Side-chain swaps in a minibinder against a DUF4358 protein

The target, a DUF4358 domain-containing protein from the Terrabacteria group, possibly one domain of it: MKFKFVLGLFLSISLSACSTGKGMSVSSCEQLASRLLNDFNQKDQLERVKDRTVKGLFFQNEQPYSEAVIYRSRKEGSANLIAIIRSKEKKKVKQDLKDYLVELKRQMVHSYPSEVFKISNAILAESDEYVVLVIYDNIELANQKVNNYLSQLDKGKNERNNK

The starting binder, 86 residues long: MKLEDMTREDIAKELRKISAEAKAKGESPVVPIVDFILAIAKAKGGSLEDIAEILKIAIEVAETDLQRKGLENYRKFILELIEEEQ

The two are predicted to dock like this:
Amino acid sequence: MKFKFVLGLFLSISLSACSTGKGMSVSSCEQLASRLLNDFNQKDQLERVKDRTVKGLFFQNEQPYSEAVIYRSRKEGSANLIAIIRSKEKKKVKQDLKDYLVELKRQMVHSYPSEVFKISNAILAESDEYVVLVIYDNIELANQKVNNYLSQLDKGKNERNNK
Amino acid sequence: MKLEDMTREDIAKELRKISAEAKAKGESPVVPIVDFILAIAKAKGGSLEDIAEILKIAIEVAETDLQRKGLENYRKFILELIEEEQ
Repeated sequence: MKFKFVLGLFLSISLSACSTGKGMSVSSCEQLASRLLNDFNQKDQLERVKDRTVKGLFFQNEQPYSEAVIYRSRKEGSANLIAIIRSKEKKKVKQDLKDYLVELKRQMVHSYPSEVFKISNAILAESDEYVVLVIYDNIELANQKVNNYLSQLDKGKNERNNK
Repeated sequence: MKLEDMTREDIAKELRKISAEAKAKGESPVVPIVDFILAIAKAKGGSLEDIAEILKIAIEVAETDLQRKGLENYRKFILELIEEEQ
């Protein structure tokens, strides 16, 4: 039953994308996540976390955000993650993400110690409306791209607020 | 030369070589540096304390502030684990 419902949803989305291509927009969080996935060549390595699972895995079954887009590795031995969170409760979001990082390091230190280095160097950045967490192999590239794209997201907010 | 016999100066020299090789390829040196640190620590005993000691050397020879800060963050976590296990 759920598979048939999901298939129907796919069909609706496909028809909309094919026939109207125009006027459909992807959220600012999804746009940023897609850019980072592409820049890091991680499209095939990470999968989108379902919204219900986002609450449970990262936010103690709470929703201290208006939007969350999270991609994480399916592979047990990889800590790689891209999380883009839009929130008015940024302090709470940052603390929840920090708690996730601490627990992940403790879980992985004995079996995957090189991943713990990556987690210890995660990029956790914020802007006016957004919090971003990235765990990735190339720390310099991740820092550069995250800071650049957060600046662009703030510009997009200013344009919307101007109307 | 065996990994267990490497001196502090040998380790520092190898870390610089790894960084230079990664730069020549246009790649991040992070993975091979961490792999080397863990291999040396294992060869010298394999304890968390061994990892912390090798990290100290890697911090001293880090080429950028970002790399140095990253190794320091990792070493801080390792030291916290050592305290917890006592």

The site is largely helical, taking in target residues from K105 to N121 along with I139 and E140. From the binder's helix 2, V30, V34 and L38 cover the target's P113, S114 and F117. Helix 4 supplies the rest, including Y74 against the target's V116 and F117, and F77 against K105, R106, V109 and V116.

Every structure and outcome here is computed by a structure prediction model, and no binding was measured. Each step swaps binder residues in the incumbent, the best design so far, and is judged against it.

1. What does V31->L do in helix 2? Result: the design is more likely to bind, by the model. V31 has no lasting contact with the target, whereas leucine reaches the target's K118 and D137. The extra carbon probably bridges a gap, and even charged residues offer nonpolar stems to lean on. The binder's S28 also gains a hydrogen bond to the target's E140. This design becomes the incumbent.

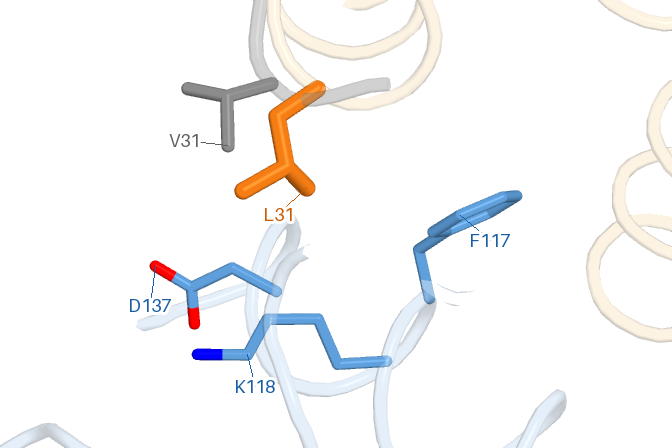
V31->L, with the old side chain in gray, the new one in orange and the target's F117, K118 and D137 in blue. The close-ups each come from a single predicted structure, whose polar contacts are dashed; some don't hold up in repeat predictions, and the text doesn't count them.

2. What happens when L31->V is paired with Y74->F in helix 4? Result: a predicted loss, and the incumbent stays. Valine gives up the target's K118 and only grazes D137. Phenylalanine still lies against the target's V116 and F117, but lacks the hydroxyl that bonds to the P113 backbone. Undoing step 1 could account for the loss by itself, so the hydroxyl's worth remains unknown.

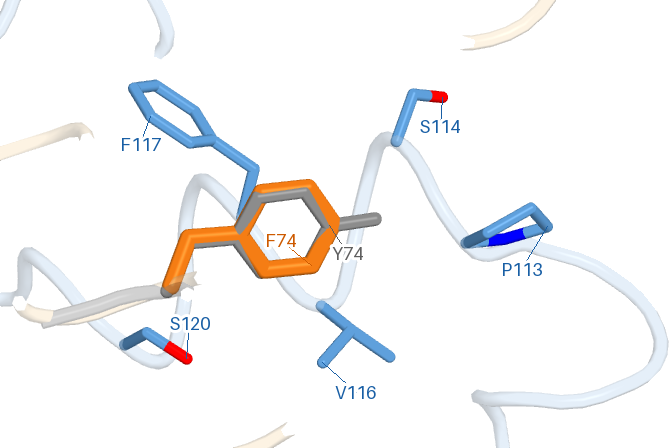
Y74->F with the target's P113, S114, V116, F117 and S120.

3. How does D35->T fare in helix 2? Result: the predicted effect is negative, so D35 stays. Aspartate just brushes the target's S114, and threonine makes no regular contact. Farther off, the binder's N73 loses a hydrogen bond to the target's N121. Threonine branches close to the backbone and suits helices poorly, which may unsettle the fit.

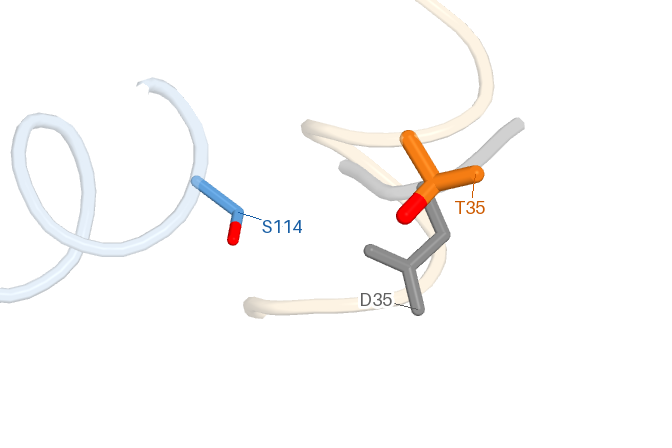
D35->T beside the target's S114.

4. What comes of G70->I, L71->E and L81->K, all in helix 4? Result: a large predicted loss, and all are dropped. In the incumbent, G70 bonds through its backbone to the target's N121, L71 skims F117, and L81 rests on V109. The model cannot place the variant reliably, so its contacts are unknown. New charges beside nonpolar target residues are plausible culprits, as is a branched side chain at 70.

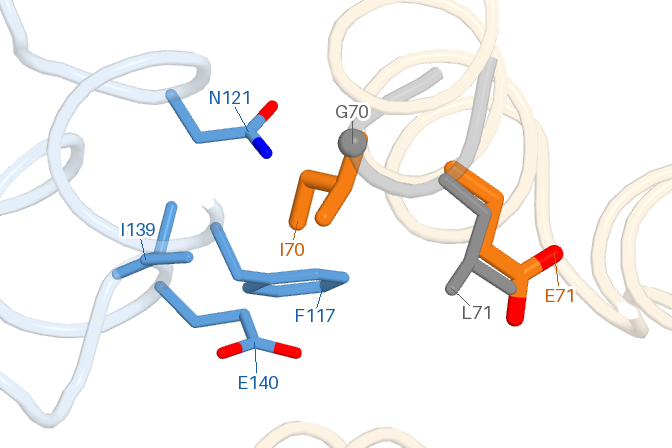
G70->I and L71->E with the target's F117, N121, I139 and E140.

5. What about L38->M in helix 2 with K69->E and G70->S in helix 4? Result: by the model, this design is less likely to bind, and it is set aside. Methionine keeps leucine's contact with the target's P113 but loses S114. Position 69 hardly meets the target's N121 with either charge. Serine retains the backbone bond to N121 and adds contact with F117, so an added contact does not guarantee a better design.

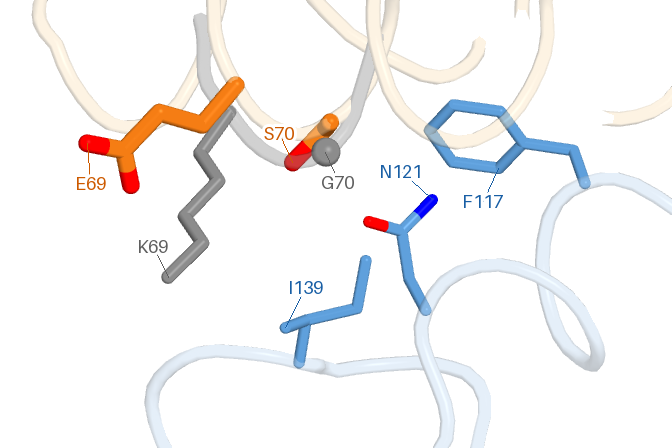
G70->S and K69->E with the target's F117, N121 and I139.

6. How do the neighboring swaps V34->I and D35->N turn out? Result: the predicted effect is negative, and neither is kept. Isoleucine meets the target's S114 and F117 as valine does, and asparagine stays as marginal to S114 as aspartate. The binder's F77 gains contact with the target's R106, while S28 loses its bond to E140. That lost bond may matter, but the local contacts offer no explanation.

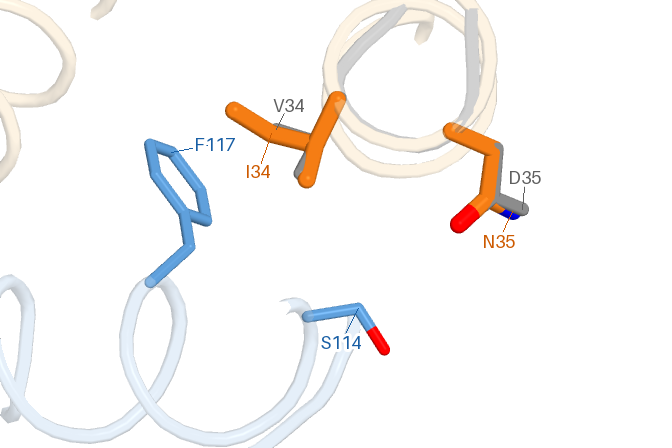
V34->I and D35->N with the target's S114 and F117.

7. What follows from V34->F in helix 2 and N73->S in helix 4? Result: essentially no predicted change, so the incumbent holds. The ring adds the target's P113 to valine's S114 and F117. Serine stays against the target's S120 and bonds to its backbone, replacing asparagine's bond to N121. The binder's V30, L66 and Q67 gain contacts with the target's I139, N143 and E140, respectively, but L31 leaves D137 and L38 leaves P113 and S114. Gains and losses seem to cancel.

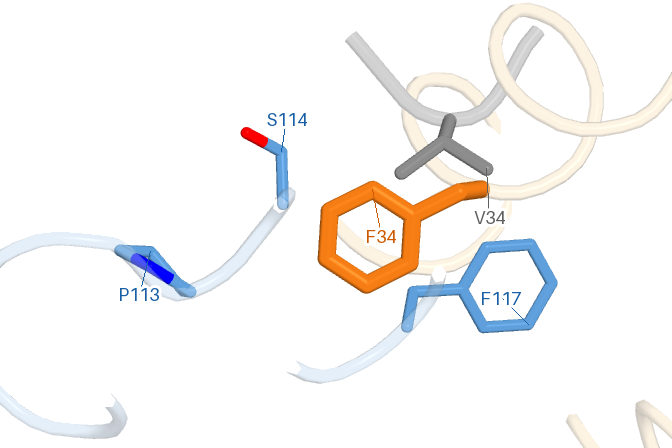
V34->F with the target's P113, S114 and F117.

8. What is the effect of S28->T in a loop, D35->E in helix 2 and Y74->L in helix 4? Result: the design is far less likely to bind, by the model, and is discarded. No trustworthy arrangement of the complex emerges. In the incumbent, S28 bonds to the target's E140, D35 grazes S114, and Y74 covers V116 and F117 while bonding to the P113 backbone. Leucine has neither ring nor hydroxyl, making it the natural suspect, though it is not tested alone.

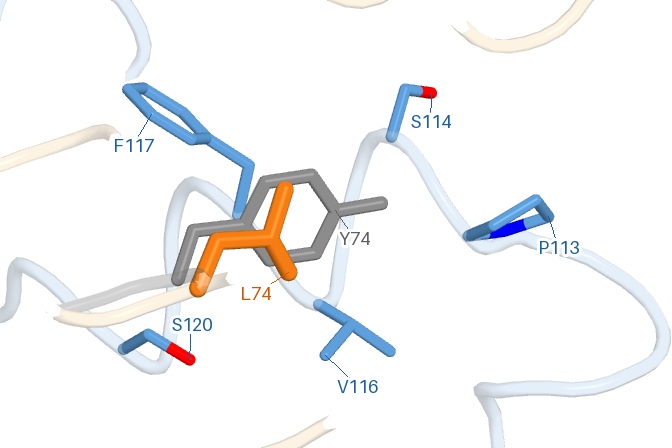
Y74->L with the target's P113, S114, V116, F117 and S120.

9. What does V34->S do by itself? Result: the predicted effect is neutral, and V34 stays. Serine keeps the target's F117 but lets go of S114. The binder's V30 and I33 pick up the target's I139 and F117, and D35 bonds to S114. Meanwhile the binder's L31 loses K118, L38 loses S114, and G70 loses its bond to N121. The interface appears able to resettle around a smaller residue here.

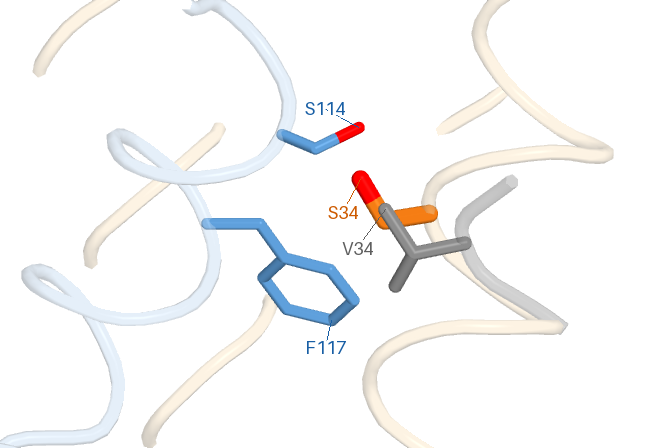
V34->S with the target's S114 and F117.

10. How does the binder respond to L31->I with L71->M? Result: a predicted loss, leaving the incumbent in place. Isoleucine holds the target's K118 but misses D137, while methionine turns a faint contact with F117 into a fuller one. Leucine and isoleucine have the same atoms, so if position 31 is responsible, the shape of the branch matters.

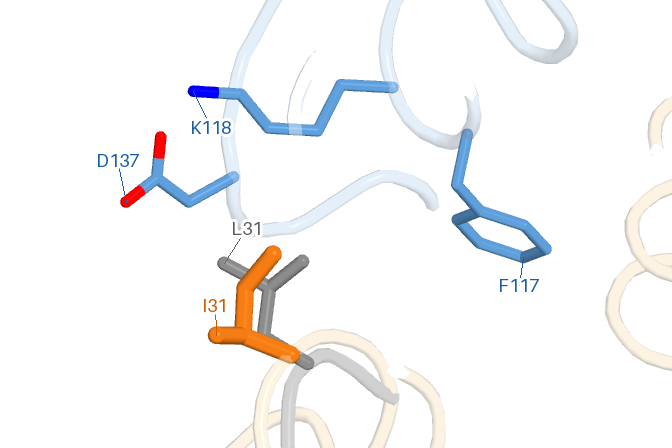
L31->I with the target's F117, K118 and D137.

11. What about F77->W in helix 4? Result: the model makes binding less likely, so F77 remains. Both rings lie against the target's K105, V109 and V116, but with tryptophan the binder's N73 loses contact with the target's S120. The larger ring finds no new partner and may nudge the helix out of position.

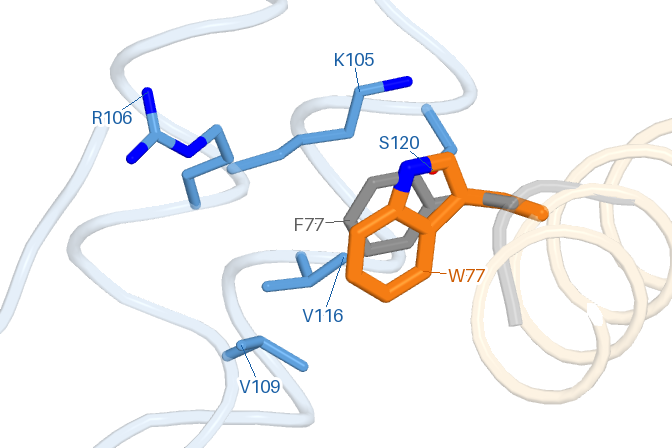
F77->W with the target's K105, R106, V109, V116 and S120.

12. What happens with L31->N in helix 2 and Q67->Y in helix 4? Result: the predicted effect is negative, and both are dropped. Asparagine loses leucine's contacts with the target's K118 and D137, and tyrosine loses glutamine's slight touch on E140. The binder's S28 also parts from E140, and L38 from S114. A polar amide seems a poor substitute for leucine's nonpolar tip, although tyrosine may share the blame.

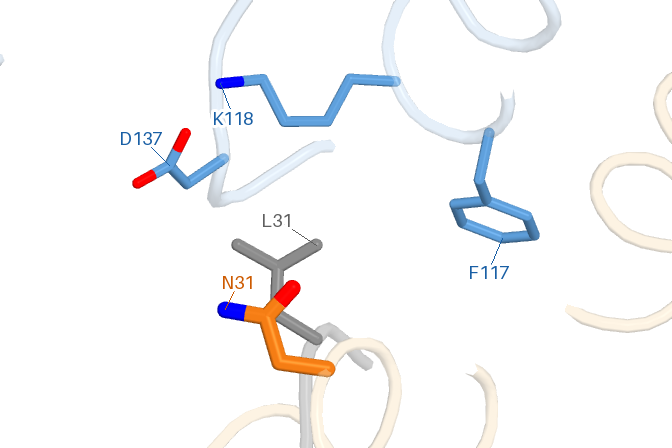
L31->N with the target's F117, K118 and D137.

13. How does L31->V fare alongside L71->F? Result: the prediction is about level, and the incumbent stands. Valine again leaves the target's K118 and scarcely reaches D137. Phenylalanine sits against the target's F117 more fully than leucine, and the binder's Q67 gains a hydrogen bond to E140. Since valine alone trails leucine in step 1, the ring at 71 probably makes up the difference.

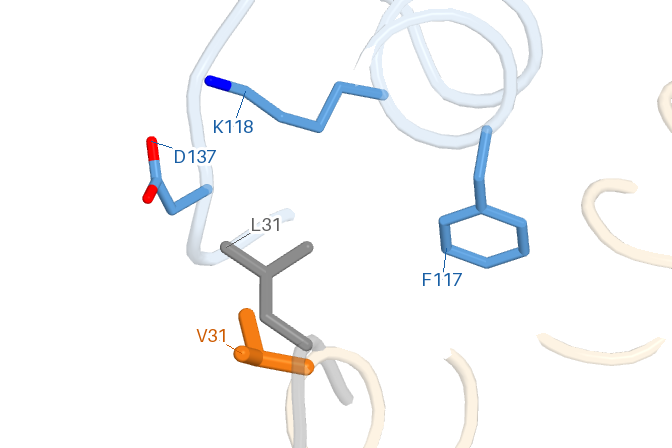
L31->V with the target's F117, K118 and D137.

14. What comes of D35->H in helix 2 and L81->Q in helix 4? Result: a large predicted gain, and both swaps enter the incumbent. Locally little changes: histidine brushes the target's S114 as aspartate does, and glutamine rests on V109 as leucine does. The new contacts are at the target's H110, which now meets the binder's L48 in helix 3 and hydrogen-bonds to its E85. This wider footprint may explain the gain, but neither swap can be credited separately.

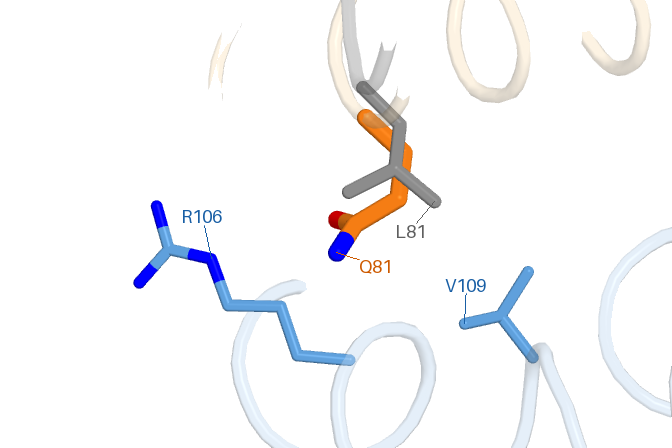
L81->Q with the target's R106 and V109.

15. What does E84->I do near the end of helix 4? Result: no clear predicted change, so E84 stays. Glutamate forms a salt bridge with the target's R106, while isoleucine hardly reaches it. The bridge apparently contributes little, as is common for charge pairs exposed to water.

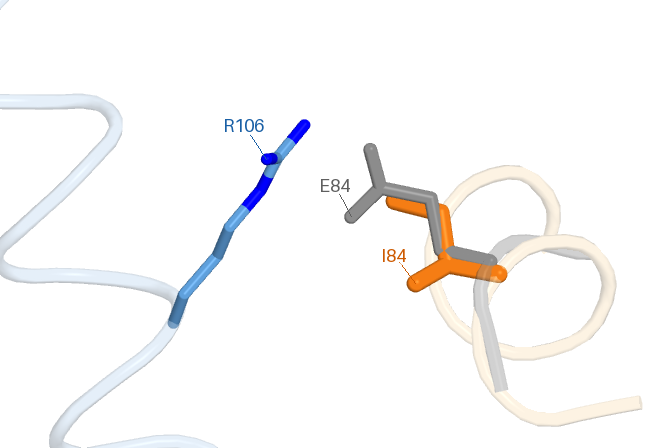
E84->I beside the target's R106.

16. What follows from V34->Y, L38->Q and L71->R together? Result: the predicted effect is strongly negative, and none is kept. The incumbent's V34, L38 and L71 face the target's P113, S114 and F117, but the variant has no dependable placement to compare. Position 34 tolerates both a ring and a hydroxyl in earlier steps, so the likelier problem is making so much of this nonpolar face polar at once.

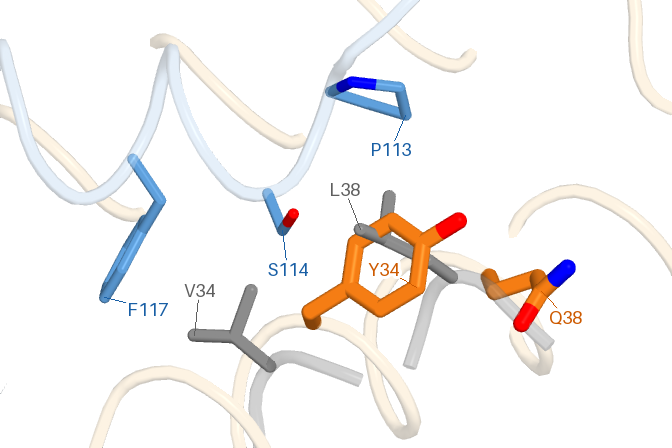
V34->Y and L38->Q with the target's P113, S114 and F117.

17. What about V30->L in helix 2 with Q67->H and G70->N in helix 4? Result: the design is more likely to bind, by the model, and becomes the incumbent. Leucine keeps valine's contact with the target's F117. Histidine hydrogen-bonds to the target's E140, which glutamine only grazes. Asparagine preserves the backbone bond to N121 and also nestles against F117 and N121. Together these seem to outweigh the binder's L66 leaving I139 and N73 losing its contact with S120.

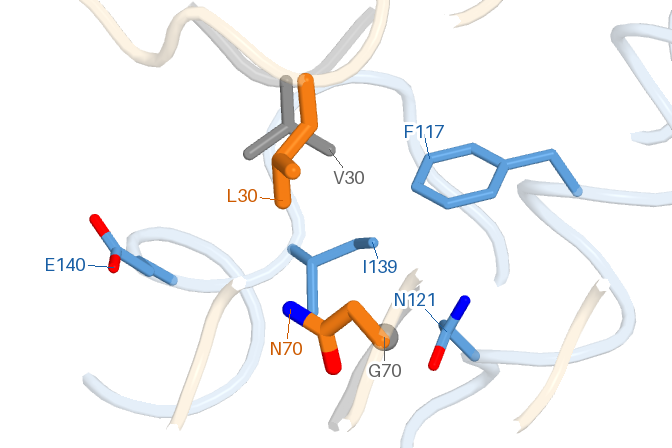
G70->N and V30->L with the target's F117, N121, I139 and E140.

18. How does E84->Y turn out? Result: the predicted effect is negligible, and E84 is retained. Tyrosine lies against the target's R106 in place of the salt bridge. Aromatic rings pair well with arginine, but isoleucine is also neutral here, so this position is probably just permissive.

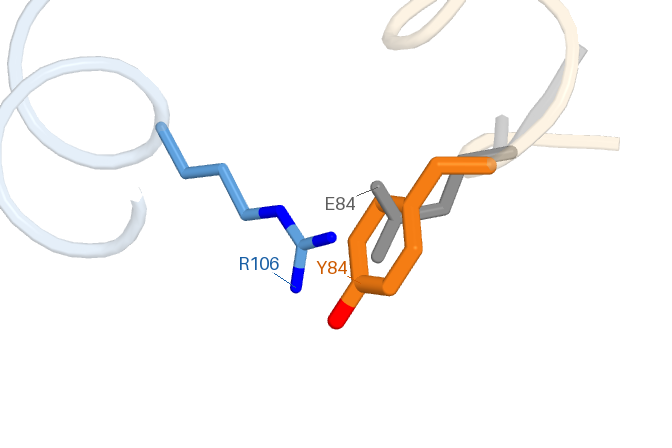
E84->Y beside the target's R106.

The best design overall comes from step 17 and carries V30->L, V31->L, D35->H, Q67->H, G70->N and L81->Q. By the model, it is far more likely to bind than the start, and its interface is confidently predicted.

Its sequence: MKLEDMTREDIAKELRKISAEAKAKGESPLLPIVHFILAIAKAKGGSLEDIAEILKIAIEVAETDLHRKNLENYRKFILEQIEEEQ

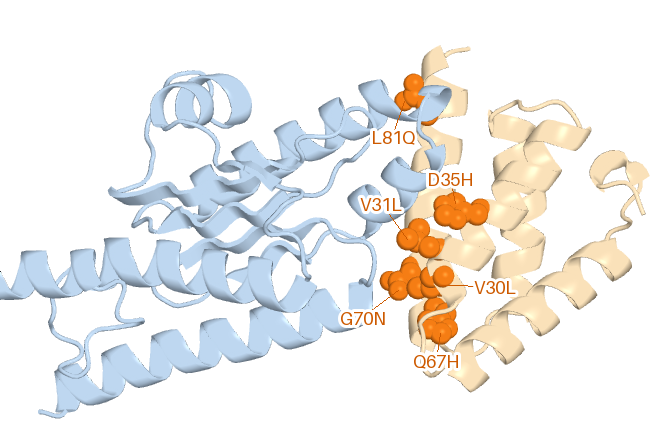
The whole final complex, with the target in pale blue, the binder in pale orange and the side chains that differ from the start as orange spheres.

So what does this target want? The predictions favor a mostly nonpolar cover over its P113, S114, V116 and F117, supplied by the binder's L30, L31, V34, L38 and Y74. Leucine at 31, which also reaches the target's K118 and D137, is the best-supported single choice. Phenylalanine is favored over tryptophan at 77, against the target's K105, R106, V109 and V116.

Around that core, the predictions favor hydrogen-bonding partners: the binder's H67 for the target's E140, N70 and N73 for N121, and E85 for H110. H35 and Q81 are supported only as a pair, and L30, H67 and N70 only as a group. Binder positions 34 and 84 allow some variety. The predictions weigh against threonine at 35 and, less certainly because other swaps accompany them, against removing the ring at 74 or placing a charge at 71 beside the target's F117.